Our target is a bacterial protein with a SnoaL-like domain, and our binder is a nanobody.

The target sequence: MNEHTPAAVAAAYFEALASGDVPTAMAQLSPQVVWHQPGANRFSGEHAGVEGVGALLGGMMEASNGSFQLAVTGPAMVNGELVAVPVRFSGTNADASMDMAGVDLLTVRDGKIAAVHLFSADGAAEDAFWGRV

The starting nanobody: QVQLVESGGGLVQAGGSLRLSCAASGFPIFFYDLAWFRRAPGKEREFVAAINAITDSTFYTDSVKGRFTISRDHAKNTVSLQMNSLRPEDTAVYYCAAKLVSRDPSEPYKRWGQGTRVTVSA

Predicted complex (target, then binder):
Amino acid sequence: MNEHTPAAVAAAYFEALASGDVPTAMAQLSPQVVWHQPGANRFSGEHAGVEGVGALLGGMMEASNGSFQLAVTGPAMVNGELVAVPVRFSGTNADASMDMAGVDLLTVRDGKIAAVHLFSADGAAEDAFWGRV
Amino acid sequence: QVQLVESGGGLVQAGGSLRLSCAASGFPIFFYDLAWFRRAPGKEREFVAAINAITDSTFYTDSVKGRFTISRDHAKNTVSLQMNSLRPEDTAVYYCAAKLVSRDPSEPYKRWGQGTRVTVSA
């Protein structure tokens, strides 16, 4: 497989996450990556650069007391530089839990993830879980 | 939340070496800027060394440059401080500290270990 194709980059990213290899997963991101969180909650909006994404992911782990999980639930679907990946994500905090389907849409350019747009099947439940704004 | 536990302190003669270790639990250290601070008896806690979460850039207070080395191990989820050429003025309780990676360098360290004592005898 060509290691620079959108499908190959997405696979490397999710395989590293599944094995707990956070440094390898983050290495798939462009230094100029923009990560787009959906909804109207404390994490919603754009998070720029590897440092911004690190703060986002770390923040979600802290807010969920380490319980946040994301798993790939089906094959990656490629359209040009875009890769749509069906996922399921969950978490528990002191007040609530969430567990829902979603899609991670990755834009891959020059062998790196240049953008991520996340989609949540139940935006209201996710906003409630992280904290509505 | 990340929890930090230091180890490796002890009594050592001047000129000797010690390696401090800080075990992090709960979350990957990748997401944290990590640092060592120290407090000598009767003094304020002072910065010793730091390592940036993303770049692995290291920073040291002047009095320890060339003698101390901060490092981290993602597989073990630890941050370490190798202390060489120790002097009596290095005697202190050493604390491991963490803050979530941020673009704002003024963010304070919010997670702290309980400390490990280092005593350097003349």

The site is mostly helical. It takes in target V22, P23 and M26, a glycine-rich stretch from V50 to E62, and the loop residues N65 and G66. Numbering runs sequentially along each chain, without an antibody scheme.

All structures and outcomes here are computed, not measured. We compare each variant with the reference, the best design so far, which is initially the starting nanobody.

## Variant 1: F31N

We begin with F31N, which is predicted to underperform the reference in binding. In CDR1, F31 lies against target V22, G54, L57 and G58. The variant cannot be placed reliably on the target, probably because a small polar amide is a poor cover for this nonpolar patch.

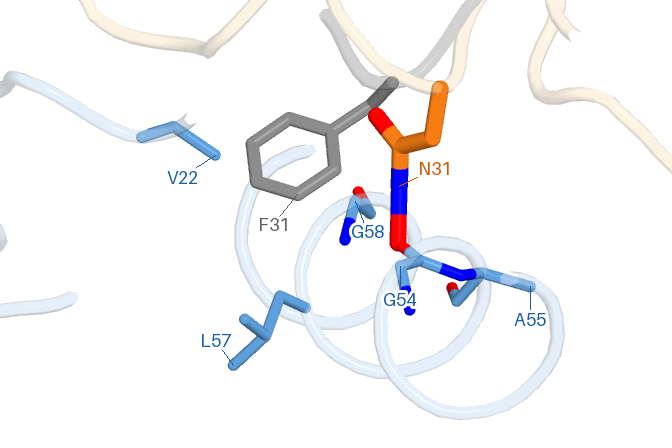
F31N beside target V22, G54, L57 and G58, with the old side chain gray, the new one orange and target residues blue. The close-ups each come from a single predicted structure, whose polar contacts are dashed; only those that persist from model to model count as bonds in the text.

## Variant 2: F27A and R103S

What F27A and R103S do to predicted binding is weaken it. F27, in CDR1, rests on target M61, E62, N65 and G66, while R103, in CDR3, hydrogen-bonds to the backbone of target A48. Both side chains get shorter, and either loss of reach could be responsible.

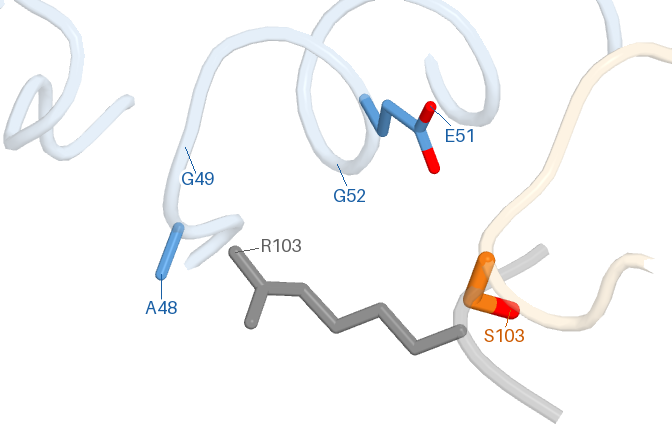
R103S near target A48, G49, E51 and G52.

## Variant 3: L100F and R103T

With L100F and R103T in place, modelled binding is weaker than for the reference. L100, in CDR3, sits against target G58, where a ring may be too bulky. Threonine may also fall short of target A48, and we cannot separate the two effects.

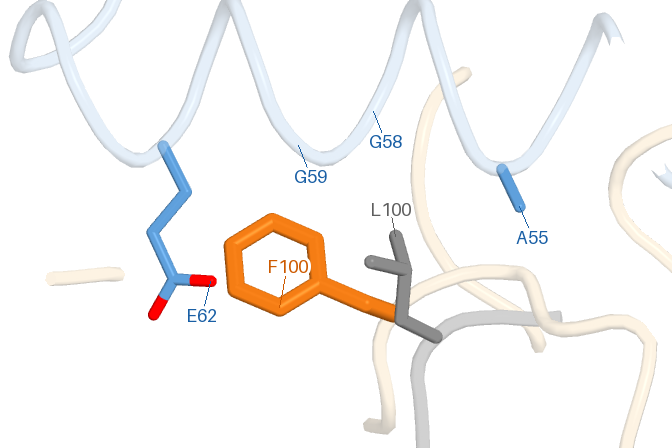
L100F near target A55, G58, G59 and E62.

## Variant 4: R103W

For the R103W variant, predicted binding strength drops. A flexible arginine that reaches the backbone of target A48 becomes a large, rigid ring system. It may be hard to accommodate, though we have no dependable model of the complex to check.

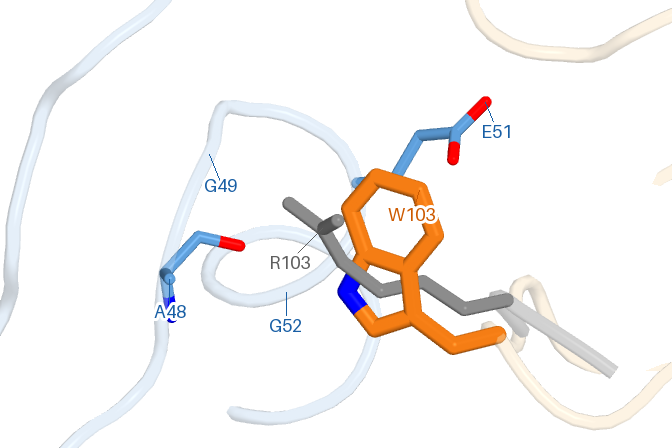
R103W laid onto the reference pose, near target A48, G49, E51 and G52.

## Variant 5: L100Q

When L100Q is applied, binding is expected to weaken. Glycine leaves the target's helix backbone exposed at G58, and leucine covers it. Glutamine is similar in size but polar, so it probably costs more to bury there.

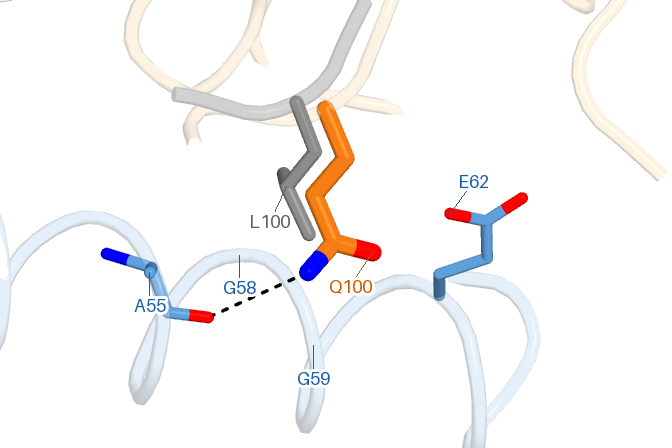
L100Q beside target A55, G58, G59 and E62.

## Variant 6: S57K and V101A

Next comes the binder carrying S57K and V101A, which trails the reference in computed binding. S57, in CDR2, has no lasting contact, whereas V101, in CDR3, meets target E51, G54 and A55. Lost packing from the valine is a plausible cause, but the new lysine may also matter.

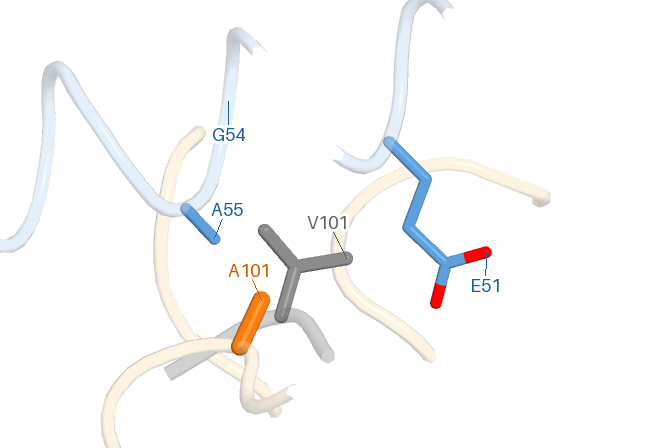
V101A beside target E51, G54 and A55.

## Variant 7: P28I

The predicted effect of P28I is to strengthen binding. Proline at this CDR1 position touches target V22. Isoleucine keeps that contact and reaches target M61, while binder F31 picks up target M26. Fuller coverage of these hydrophobic side chains likely explains the gain. We carry P28I forward in the new reference.

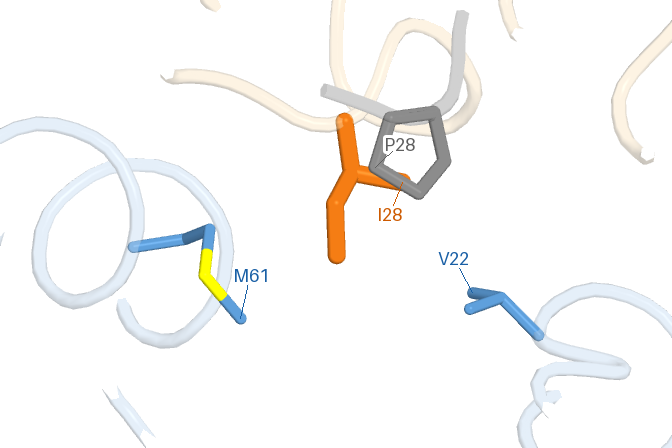
P28I with target V22 and M61.

## Variant 8: I54Y

With I54Y in place, predicted binding is weaker than for the reference. I54, in CDR2, leans on target V50 and E51. Tyrosine keeps those contacts, adds target G54, and hydrogen-bonds to the backbone of V50 and G54. The contacts look richer, so they do not explain the loss.

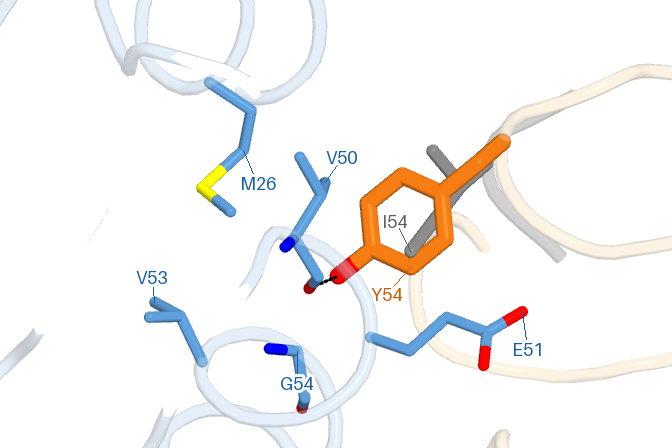
I54Y among target M26, V50, E51, V53 and G54.

## Variant 9: F27R

For the F27R variant, computed binding strength falls sharply. In the current reference, F27 no longer holds a steady contact with the target, so no lost contact accounts for this. Perhaps the ring supports the shape of CDR1 in a way arginine cannot.

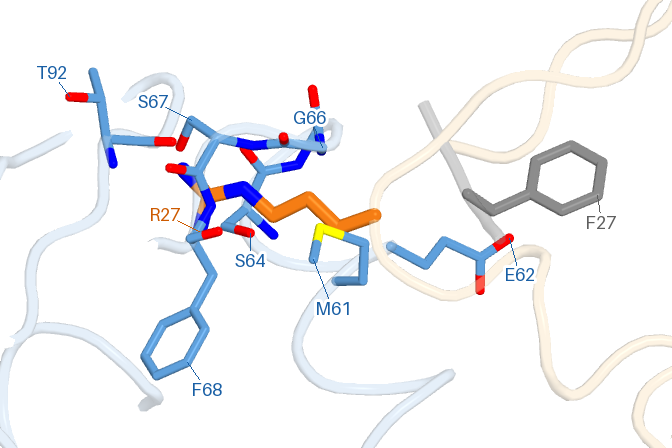
F27R laid onto the reference pose, near target M61, E62, N65 and G66.

## Variant 10: F30V and V101I

When F30V and V101I are applied, binding is expected to weaken greatly. F30, in CDR1, spans target V22, P23 and M26, and valine offers less surface. Isoleucine, meanwhile, adds bulk where binder V101 meets target E51, G54 and A55. Either could spoil the fit.

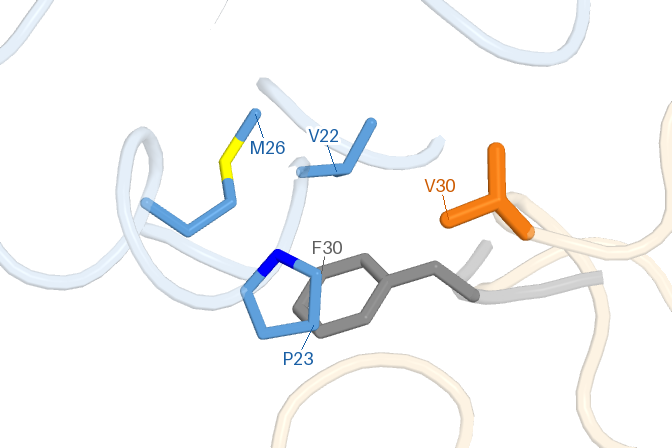
F30V beside target V22, P23 and M26.

## Variant 11: L100I

Now take the binder carrying L100I, which falls far behind the reference in predicted binding. In this reference, L100 touches target A55 as well as G58. Isoleucine is just as large and also hydrophobic, but it branches nearer the backbone, which suggests that shape matters here.

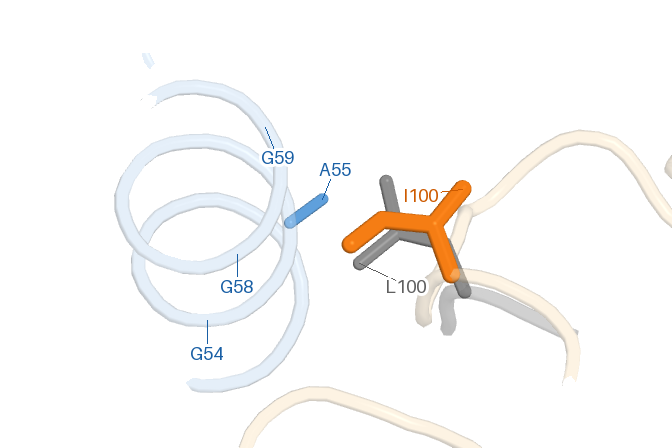
L100I near target G54, A55, G58 and G59.

## Variant 12: F30L

What F30L does to modelled binding is weaken it severely. This time position 30 changes alone, and no convincing bound arrangement emerges. Leucine is still hydrophobic, so target V22, P23 and M26 seem to favor the broad, flat face of a ring.

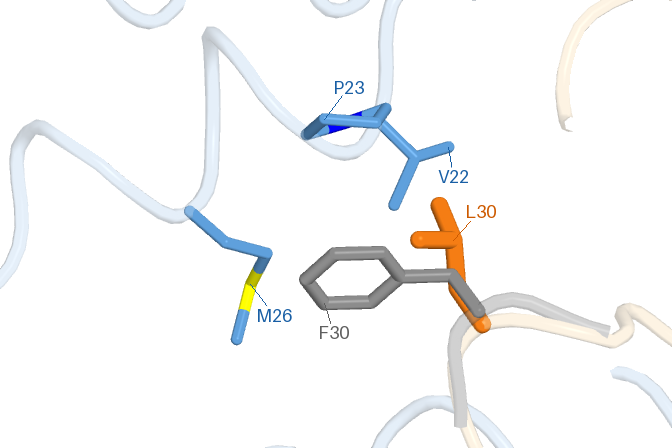
F30L laid onto the reference pose, beside target V22, P23 and M26.

## Variant 13: F27L and Y32I

With F27L and Y32I in place, predicted binding is far weaker than for the reference. Y32, in CDR1, hydrogen-bonds to target E62, which an isoleucine side chain cannot do. F27 has no stable target partner, but losing its ring may contribute too.

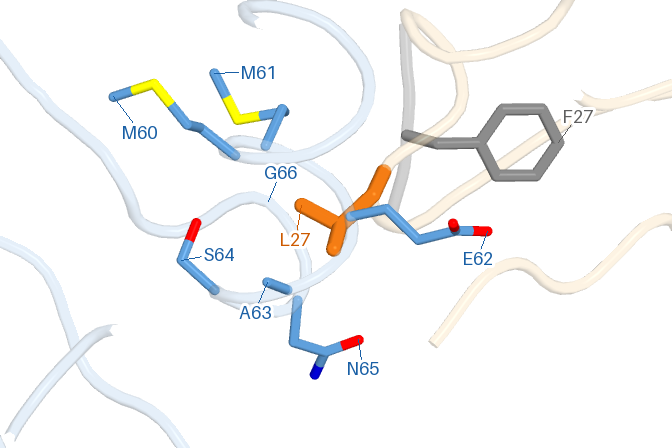
F27L laid onto the reference pose, near target M61, E62, N65 and G66.

## Variant 14: L34M

For the L34M variant, predicted binding strength grows. Neither side chain at this CDR1 position steadily touches the target, but binder F27 now settles against target E62. The effect is presumably indirect, with flexible methionine adjusting the packing beneath the loop. L34M joins P28I in the reference.

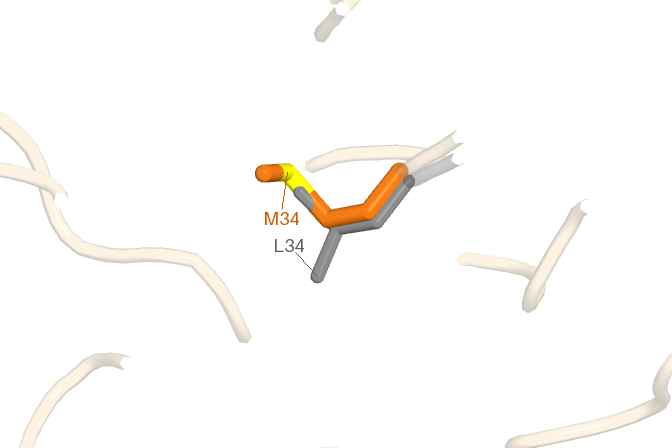
L34M, with no target residue close enough to be drawn.

## Variant 15: Y32L and R111Y

When Y32L and R111Y are applied, the expected binding becomes much weaker. Both original residues engage target E62, Y32 through a hydrogen bond and R111, in CDR3, through a salt bridge. Leucine has no hydroxyl and tyrosine no positive charge, so the carboxylate probably loses support, though we cannot apportion the damage.

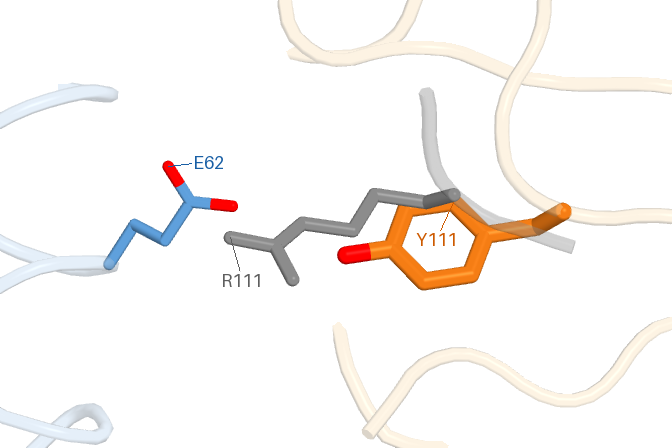
R111Y with target E62.

## Variant 16: F31L and R111K

Here the binder carries F31L and R111K, and it is predicted to bind far less well than the reference. Leucine may underfill the space F31 occupies among target V22, M26, G54, L57 and G58. Lysine keeps the charge facing target E62, but lacks arginine's forked hydrogen-bonding group. Neither edit is tested alone.

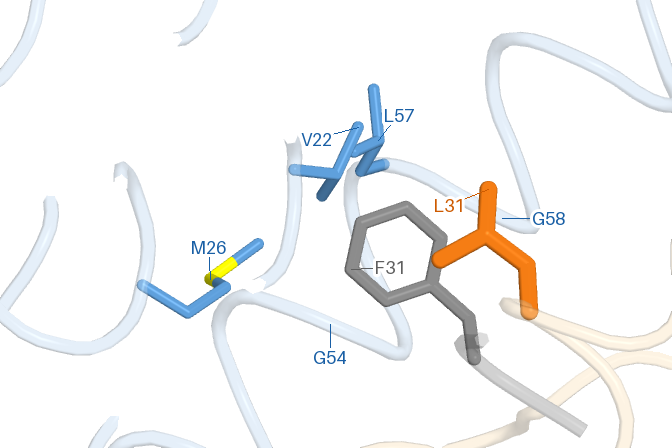
F31L among target V22, M26, G54, L57 and G58.

## Variant 17: N52R and R103E

Together, N52R and R103E strengthen predicted binding greatly. N52, in CDR2, has no persistent contact, whereas arginine reaches target E51 and forms a salt bridge. Binder R103 by now only grazes target A48, G49 and E51, and its replacement holds no steady contact. Framework V2 also comes to rest against target E62.

The new charge pair is an attractive explanation, but no variant isolates it. Both edits enter the reference.

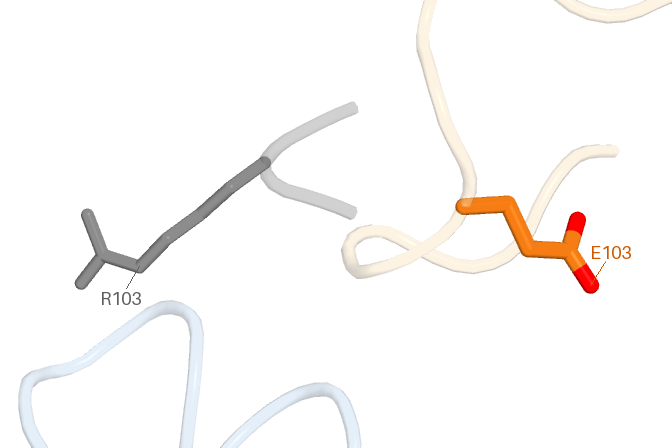
R103E, with the old binder laid onto the new pose and no target residue close enough to be drawn.

## Variant 18: F27L and L100K

With F27L and L100K in place, computed binding is much weaker than for the reference. Leucine replaces the ring lying against target E62, and lysine brings a charge to the nonpolar contact with target A55 and G58. Other edits at each position have also fared poorly, so both may contribute. The reference stands.

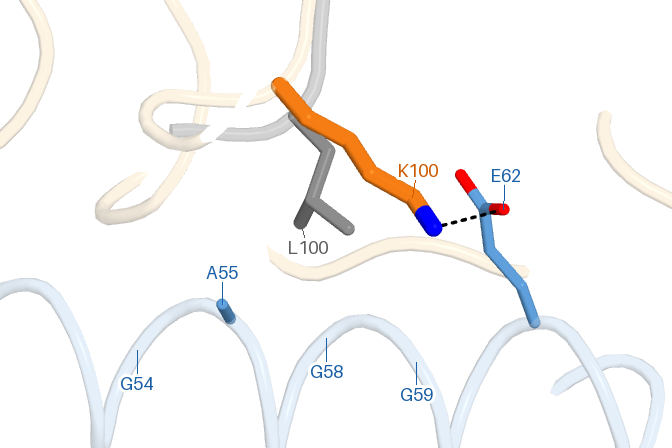
L100K near target G54, A55, G58, G59 and E62.

## The overall best design

The best design carries P28I, L34M, N52R and R103E. It is predicted to bind far better than the start, and its interface is modelled with confidence.

Its sequence: QVQLVESGGGLVQAGGSLRLSCAASGFIIFFYDMAWFRRAPGKEREFVAAIRAITDSTFYTDSVKGRFTISRDHAKNTVSLQMNSLRPEDTAVYYCAAKLVSEDPSEPYKRWGQGTRVTVSA

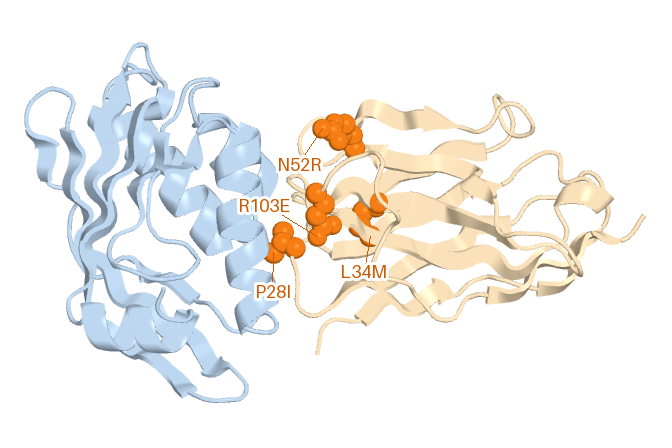
The whole final complex, with the target pale blue, the binder pale orange and side chains that differ from the start as orange spheres.

So what does this target want? The predictions favor a hydrophobic center, with phenylalanines at binder positions 30 and 31 and isoleucine at 28 covering target V22, P23, M26 and the neighboring helix. Along that helix they favor compact aliphatic side chains: binder I54, L100 and V101.

Around this center, they favor partners for the target's glutamates: binder R52 for E51, and binder Y32 and R111 for E62, remembering that R52 is tested only alongside E103. They also favor binder F27 and M34, possibly for shaping CDR1.

What they disfavor is losing the rings at binder positions 27, 30 or 31, putting a bulky aromatic at 54 or 103, and changing the polarity or branching of L100. On this surface, shape appears to count as well as hydrophobicity.